The target is a glutamine amidotransferase domain-containing protein from Helicobacter, possibly a single domain of it.

Target sequence: MRLGVTQRIYYYEAYDEYWECLDSRLYTFLRECGFESIGLSCTQSAEDILEICDGIVLSGGNDIGTYKQRDIFEHNLIACALNRHKKILGICRGMQMIAAFFGSKLKRSSHAIGYSHELQGVFNHRVTSFHNYTIDSLPYSFSILASVDNEIEAIENGKSLGIMWHPEREVDQKTRNIDKQVITSFFRGDMI

The site runs along a helix from Lys68 to Asn83, across Phe101 and Phe102, and out to loops carrying Lys105 and Tyr140. A 63-residue minibinder met it with two helices and an N-terminal loop.

Starting binder: GRESWSEEDLEQIYELLAEIYNSGLTDEDYEEAIEIMQDAFEEGESAEELIEKLREFLERVRR

Predicted structure:
């Protein structure tokens, strides 16, 4: 199973260059789940990407609104993937992009960067916050899988899965194995 | 409250959104597309109302 993975934009000020890049730990994590993954450029055709990818992973990084070319590309990917009945995983920012696609707004999170907390809901393992924003409301057709302190941390609707934490950054093997099983089951059709 | 949208309605909405986002939107048009979806969510619009708005929007941005 091949997954297309979106990248963040890094502005290299010295030469006025815009680089597309991704924390390599996400590629490592997806390989541990048994997936082949390829990095996507926001200059590519979403239609062409969905011809060769079985699913899409929307990565973290850049606040929504910072690089509109990335924002537009990711919403195009979501629309194309849904139209082709292919699954989408959103990680951190990626969950926010899924929610925004369905009309939900963002609000500032009450969690500080680096805040460690136990999830409440279907998932109850410990995760760490690395985000400034959370979704304001549950998007249309989604169920809440986890929350903490009245902030939604995970959502799903069978075709899309959003999580607000970074499974690729987990060092605790118990926690990491939980997230690997969840993500593997989601893409392979054994969703909770 | 919001009515349940049929799978056929969702497929049509997704097809329209794919055409819209693939049309080469300006930043301002993208912001308007997001507002259309936000308004539909907040107002509990029917699928028919949203589809009509998306079709009109697509026609305008293609011109």
């Amino acid at each position: 199973m091949r997954l297309g993975v979106t990248q963040r934009i890094y502005y290299y000020e010295a030469y006025d260059e815009y680089w597309e890049c991704l924390d390599s730990r996400l590629y490592t994590f997806l390989r541990e789940c048994g997936f082949e993954s390829i990095g996507l450029s926001c200059t590519q055709s979403a239609e062409d990407i969905l011809e060769i990818c079985d699913g899409i992973v929307l990565s973290g990084g850049n606040d929504i609104g910072t690089y509109k070319q990335r924002d537009i590309f990711e919403h195009n990917l979501i629309a194309c993937a849904l139209n082709r009945h292919k699954k989408i995983l959103g990680i951190c920012r990626g969950m926010q992009m899924i929610a925004a696609f369905f009309g939900s707004k963002l609000k500032r999170s009450s969690h500080a960067i680096g805040y460690s907390h136990e999830l409440q809901g279907v998932f109850n393992h410990r995760v760490t916050s690395f985000h400034n924003y959370t979704i304001d409301s549950l998007p249309y057709s989604f169920s809440i899988l986890a929350s903490v302190d009245n902030e939604i941390e995970a959502i799903e609707n069978g075709k899309s899965l959003g999580i607000m934490w970074h499974p690729e950054r987990e060092v605790d093997q118990k926690t990491r194995n939980i997230d690997k099983q969840v993500i593997t089951s989601f893409f392979r059709g054994d969703m909770i | 409250g919001r009515e349940s949208w049929s799978e056929e309605d969702l497929e049509q909405i997704y097809e329209l959104l794919a055409e819209i986002y693939n049309s080469g939107l300006t930043d301002e048009d993208y912001e308007e597309a997001i507002e259309i979806m936000q308004d539909a969510f907040e107002e509990g619009e029917s699928a028919e109302e949203l589809i009509e708005k998306l079709r009109e929007f697509l026609e305008r941005v293609r011109r």

No binding was measured, and every structure and outcome here is a computational prediction. Each trial was compared with the best design so far, the parent sequence, and its substitutions were kept only if it ranked higher. Substitutions always refer to the binder.

## Trial 1: position 22

Asn22→Leu sharply reduced predicted binding. The asparagine, on the first helix, had hydrogen-bonded to target Asn76, and the variant could not be placed reliably. Leucine is similar in size but cannot make that bond, which may explain the loss.

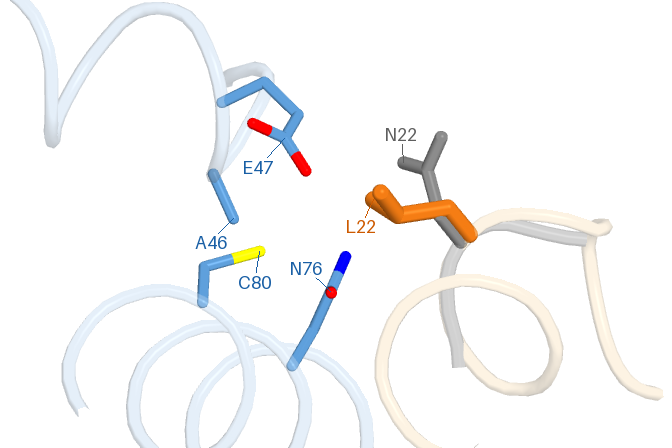
Asn22→Leu overlaid on the parent pose near target Glu47 and Asn76, with the old side chain gray, the new one orange and target residues blue. Each close-up shows one of several predicted models, with close polar atoms joined by dashes; only those that persist from model to model count as bonds in the text.

## Trial 2: position 21

Tyr21→Phe ranked lower. Both rings lay against target His75, Asn76 and Phe101, so the contacts do not explain the drop, although the only chemical difference is the hydroxyl.

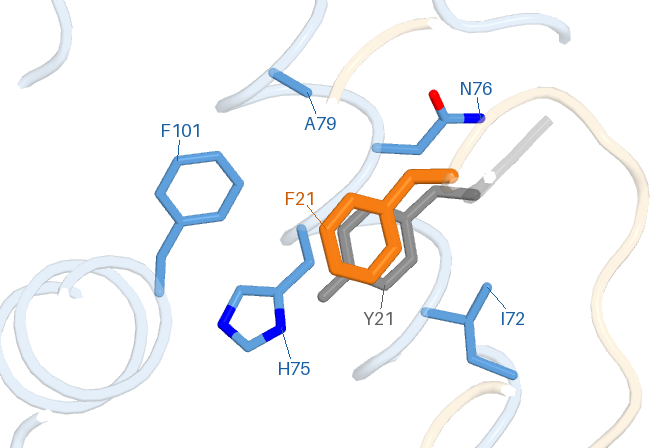
Tyr21→Phe beside target His75, Asn76 and Phe101.

## Trial 3: position 31

The predicted effect of Glu31→Lys was strongly negative. The glutamate, on the second helix, had formed a salt bridge with target Lys68. No dependable complex emerged, probably because attraction had become repulsion.

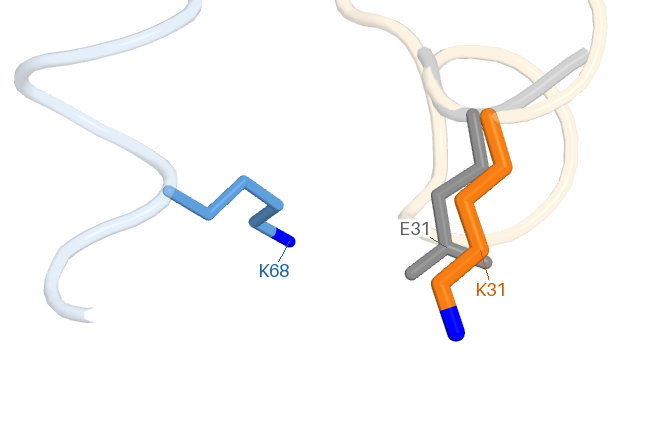
Glu31→Lys beside target Lys68.

## Trial 4: positions 21, 38 and 42

Tyr21→Phe/Gln38→Glu/Glu42→His ranked far lower, with no credible binding mode. Gln38 had rested against target Gly103 and Lys105, and Glu42 had paired with that lysine. Phe21 alone had cost less, suggesting that the changes facing this loop added to the damage.

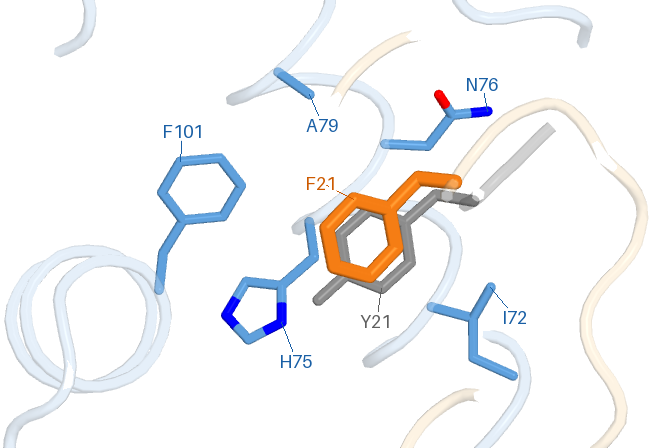
Tyr21→Phe near target His75, Asn76 and Phe101.

## Trial 5: positions 1 and 37

Gly1→Asn/Met37→Gln improved predicted binding and became the parent sequence. Met37 had only grazed target Phe101 and Gly103, whereas glutamine hydrogen-bonded to His75 and the Phe101 backbone. Binder Asp27 also gained a salt bridge with target Lys68. Asn1 made no lasting contact, so Gln37 seems the likelier contributor, though it was not tested alone.

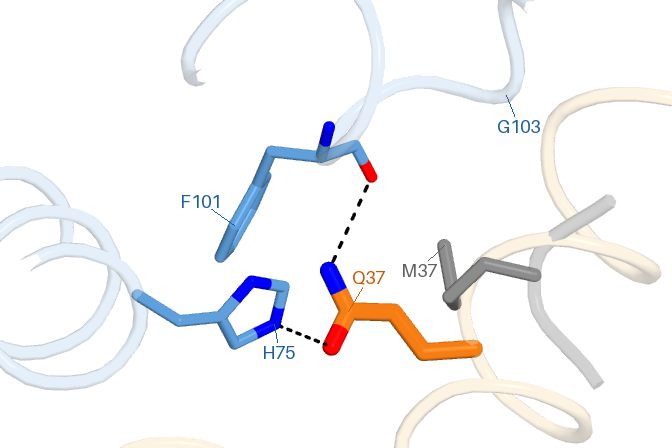
Met37→Gln among target His75, Phe101 and Gly103.

## Trial 6: positions 4 and 30

With Ser4→Gly/Tyr30→Arg, predicted binding fell steeply and the binder's placement became uncertain. Ser4 had only brushed target Tyr140, but Tyr30 had covered Ile72 and His75. Arginine may fit that patch poorly and would bring positive charge near Lys68, while glycine may have loosened the loop.

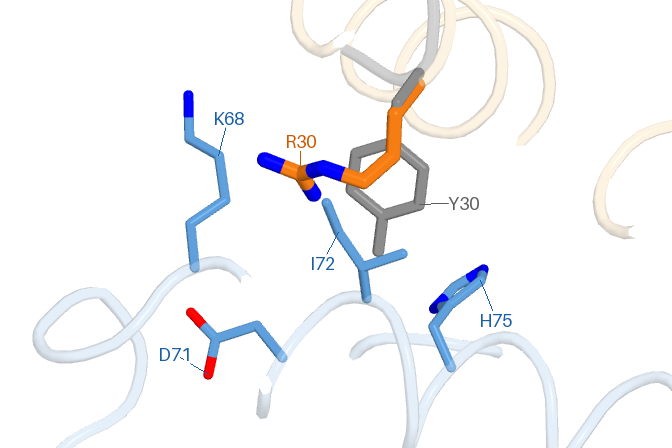
Tyr30→Arg overlaid on the parent pose near target Lys68, Ile72 and His75.

## Trial 7: position 10

Leu10→Arg ranked much lower and gave no reliable complex. This first-helix leucine had been in only marginal contact with target Tyr140, too little to explain the result. It may instead support the binder's own fold.

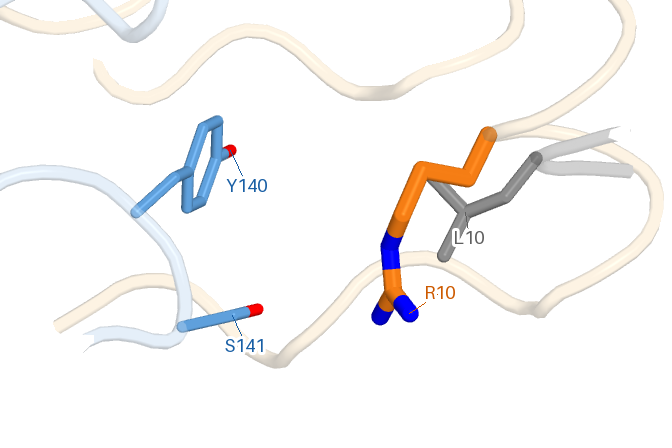
Leu10→Arg near target Tyr140 and Ser141.

## Trial 8: positions 14 and 17

Tyr14→Trp/Leu17→Ala had a large negative predicted effect, leaving the binding mode unresolved. Tyr14 had nestled against target Leu82, Asn83 and Phe102, and Leu17 against Phe101. Enlarging one side chain and shortening the other could each have spoiled this largely hydrophobic fit.

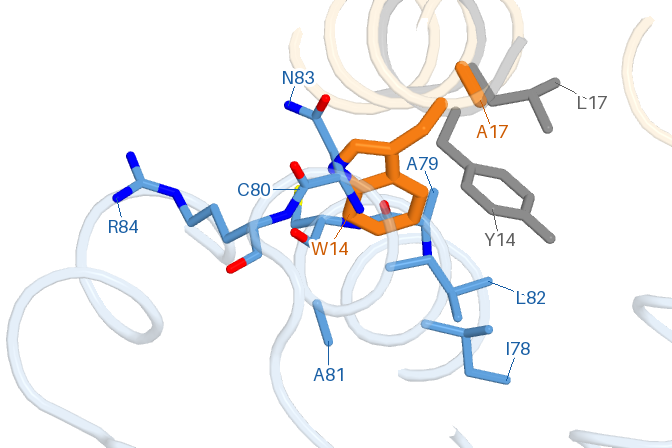
Tyr14→Trp/Leu17→Ala overlaid on the parent pose near target Ala79, Leu82 and Asn83.

## Trial 9: positions 3, 15 and 33

Glu3→Phe/Glu15→Arg/Ala33→Leu ranked higher, and all three were carried forward. As before, positions 3 and 15 only skimmed target Tyr140 and Asn83, respectively, and position 33 made no persistent contact. Binder Tyr30 regained a hydrogen bond to target His75 while Tyr21 lost its own. Any benefit was probably indirect and cannot be assigned to one substitution.

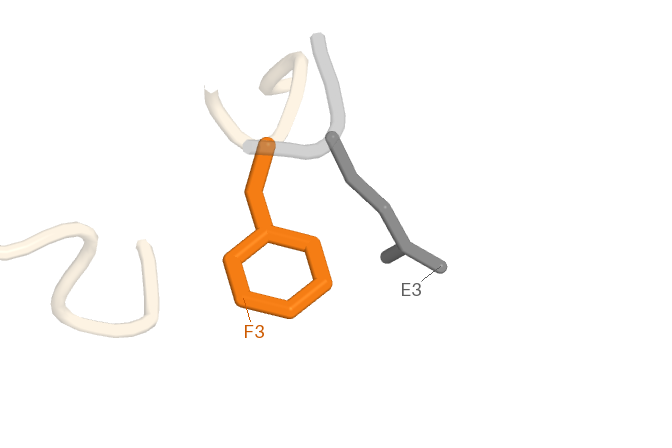
Glu3→Phe, with no target residue close enough to be drawn.

## Trial 10: positions 17, 21 and 22

Predicted binding was greatly reduced by Leu17→Phe/Tyr21→Asp/Asn22→Leu, and no trustworthy arrangement was found. The variant put a bulkier group at the contact with target Phe101, removed the ring lying on His75 and Asn76, and gave up the hydrogen bond to Asn76. Leu22 had already been costly alone, so the other two cannot be judged.

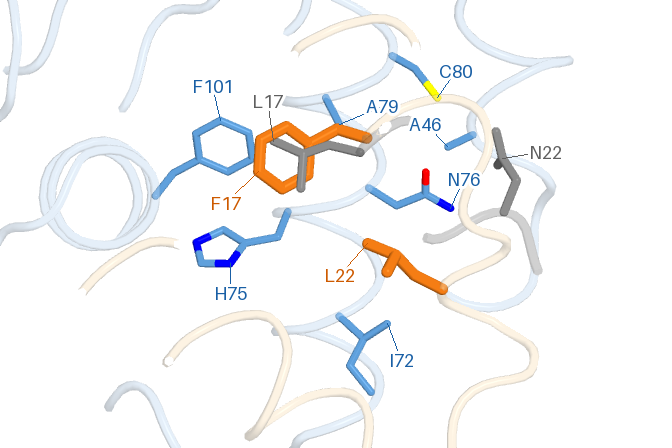
Leu17→Phe/Asn22→Leu overlaid on the parent pose near target Asn76 and Phe101.

## Trial 11: positions 26 and 30

Thr26→Tyr/Tyr30→Val ranked far below the parent sequence, without a well-defined complex. Thr26, in the loop between the helices, had scarcely reached target Ile72. Tyr30 had spanned Asp71, Ile72 and His75 and hydrogen-bonded to the histidine. Short, apolar valine probably could not replace it, though the bulky Tyr26 may share the blame.

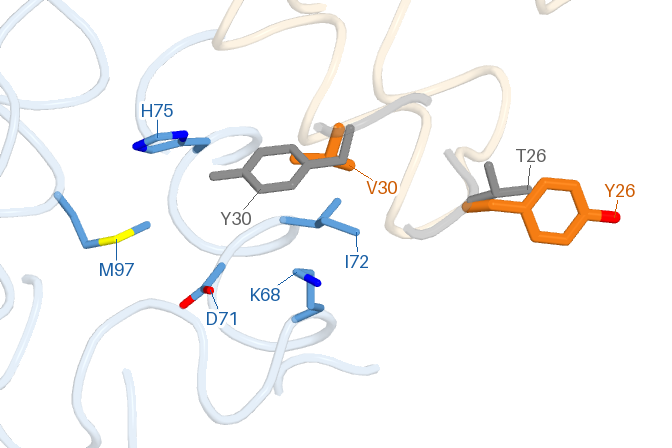
Thr26→Tyr/Tyr30→Val overlaid on the parent pose near target Asp71, Ile72 and His75.

## Trial 12: position 5

For Trp5→Tyr the predicted effect was positive, giving a new parent sequence. This loop residue kept its backbone hydrogen bond with target Tyr140 and now also lay against that residue, as did binder Asn1. The smaller ring may have let the loop settle closer.

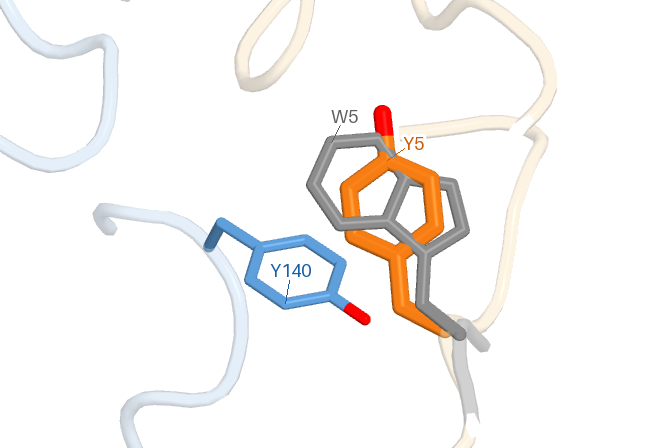
Trp5→Tyr beside target Tyr140.

## Trial 13: positions 5, 22 and 31

Tyr5→Trp/Asn22→Phe/Glu31→Asp markedly reduced predicted binding. Trp5 still touched target Tyr140 but lacked the backbone hydrogen bond. Asn22 had by now been bonding to target Glu47, which phenylalanine could only lean against. Asp31 preserved the Lys68 salt bridge, so the lost hydrogen bonds are the more plausible cause.

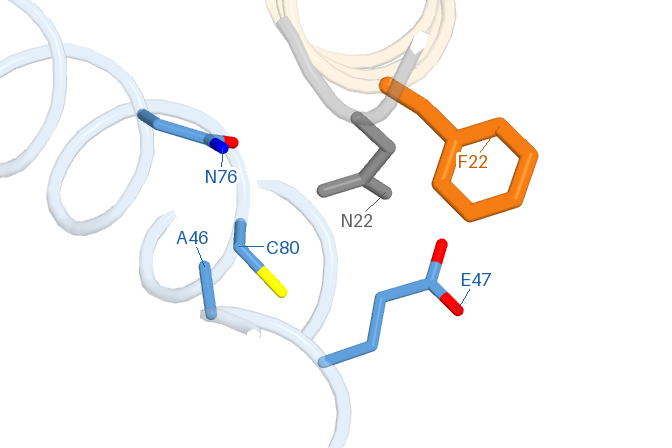
Asn22→Phe near target Glu47 and Asn76.

## Trial 14: positions 4 and 38

Ser4→Val/Gln38→Glu ranked much lower and could not be positioned with confidence. Ser4 had been peripheral, whereas Gln38 had hydrogen-bonded to the backbone of target Ala100 and Ser104. Glutamate cannot donate a hydrogen bond to a backbone carbonyl, which could also help explain trial 4, though it was never tried alone.

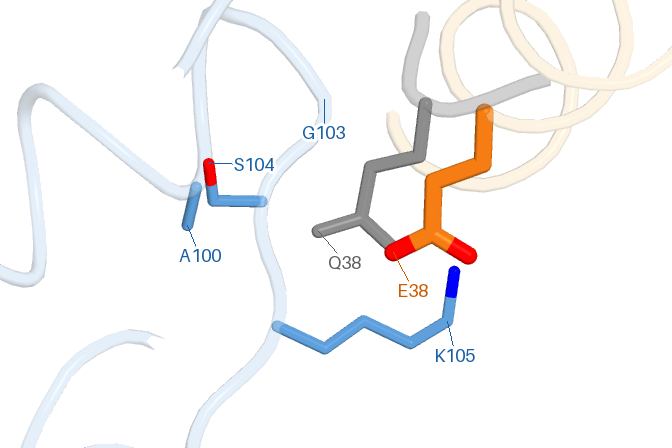
Gln38→Glu overlaid on the parent pose near target Ala100, Gly103 and Ser104.

## Trial 15: position 14

Tyr14→Met lowered predicted binding drastically. Without the ring against target Leu82, Asn83 and Phe102, no convincing complex formed. Methionine is hydrophobic too, so the site appears to need something more specific, perhaps tyrosine's flat shape and polar tip.

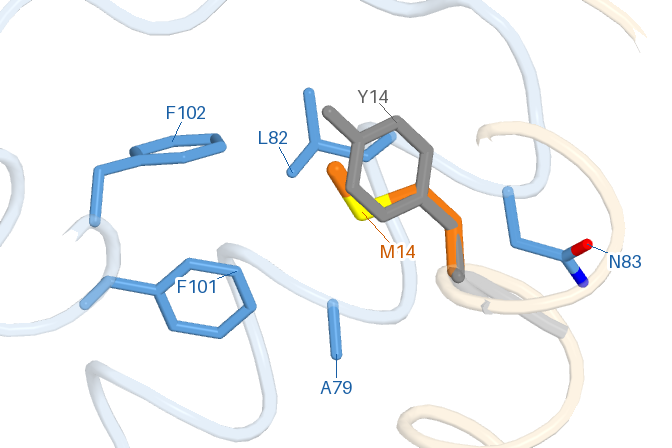
Tyr14→Met overlaid on the parent pose near target Leu82, Asn83 and Phe102.

## Trial 16: positions 14, 22 and 30

The predicted effect of Tyr14→Phe/Asn22→Gln/Tyr30→Phe was heavily negative. Binder Phe14 kept target Leu82 and Phe102 but exchanged Asn83 for Phe101, and Gln22 still bonded to Glu47. Phe30 retained its neighbors but lost the hydrogen bond to His75, and the Tyr5 backbone bond to target Tyr140 also disappeared. The missing hydroxyls may matter, but their effect cannot be separated from the longer amide's.

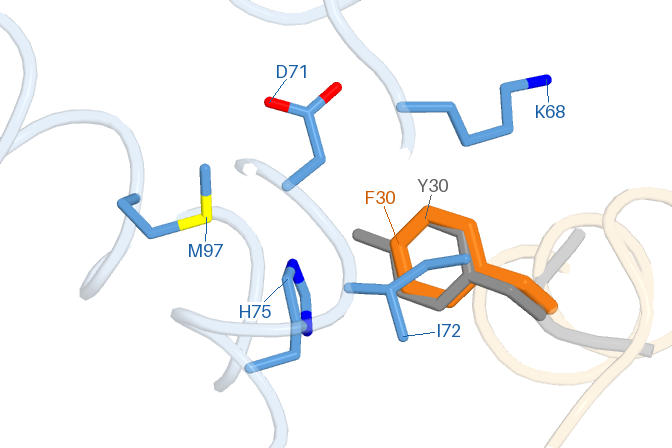
Tyr30→Phe beside target Lys68, Asp71, Ile72 and His75.

## Trial 17: positions 5, 15 and 31

Tyr5→Phe/Arg15→His/Glu31→Ala ranked lower. Phe5 stayed against target Tyr140 without the backbone hydrogen bond, and His15 remained at the fringe near Asn83. Ala31 gave up the Lys68 salt bridge, yet the complex held, suggesting that removing this charge is less harmful than reversing it.

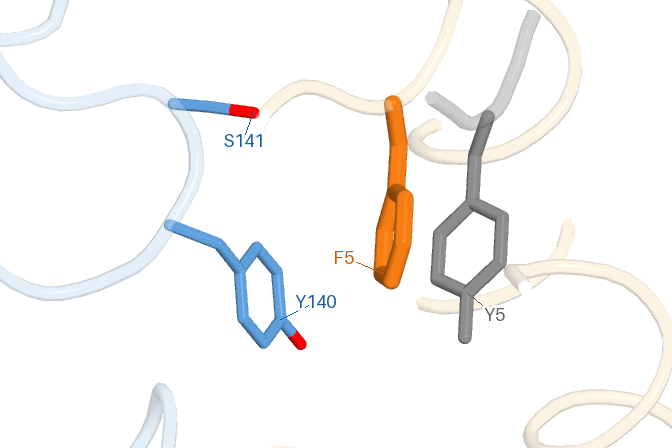
Tyr5→Phe near target Tyr140 and Ser141.

## Trial 18: positions 3, 21 and 30

Phe3→Tyr/Tyr21→Lys/Tyr30→Asp severely reduced predicted binding, and the placement was unreliable. Phe3 had hardly met target Tyr140, but both tyrosines had lain against His75 and its helical neighbors. Replacing them with charged side chains probably stripped the middle of the interface.

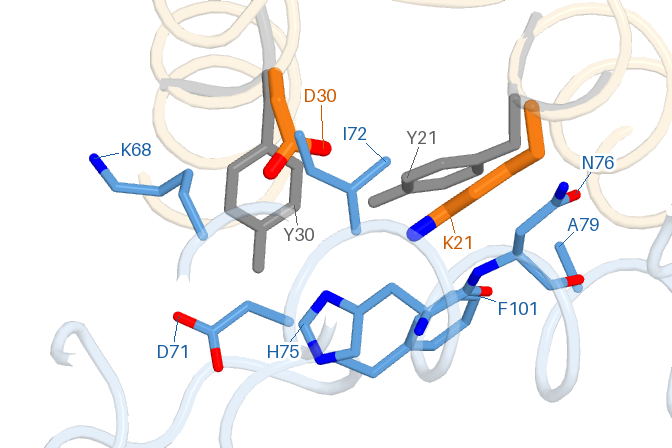
Tyr21→Lys/Tyr30→Asp overlaid on the parent pose near target Ile72, His75 and Asn76.

## What the target wants

The best design came from trial 12. It carried Gly1→Asn/Glu3→Phe/Trp5→Tyr/Glu15→Arg/Ala33→Leu/Met37→Gln and ranked far above the start, with a confidently predicted interface.

Final binder: NRFSYSEEDLEQIYRLLAEIYNSGLTDEDYEELIEIQQDAFEEGESAEELIEKLREFLERVRR

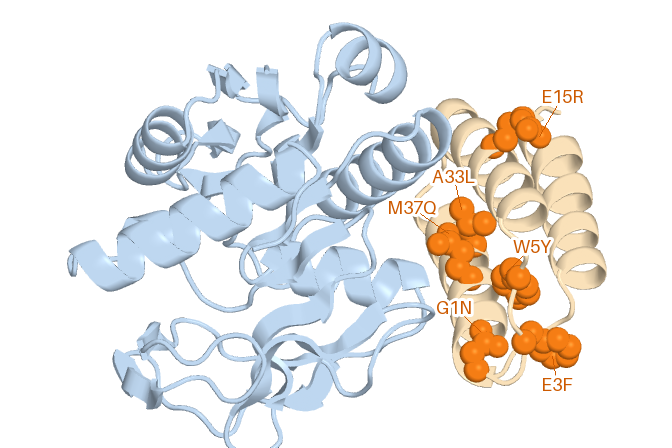
The final complex, with the target pale blue, the binder pale orange and side chains that differ from the start as orange spheres.

The predictions favor tyrosines along the target's helix: binder Tyr14 against Leu82 and nearby Phe102, Tyr21 against His75 and Asn76, and Tyr30 over Ile72 with a hydrogen bond to His75. Binder Leu17 and Phe41 cover target Phe101 and Phe102, and Tyr5 suited target Tyr140 better than tryptophan did.

Around this core, the predictions favor neutral amides, with binder Asn22 near target Glu47 and Asn76, and Gln37 and Gln38 reaching the target backbone at Phe101, Ala100 and Ser104. Acidic side chains at binder positions 7, 31 and 42 pair with target Lys159, Lys68 and Lys105.

Single substitutions argue against Arg10, Met14, Phe21, Leu22 and Lys31 in the binder. Combined ones suggest, less firmly, avoiding glutamate at position 38 and any replacement of Tyr30.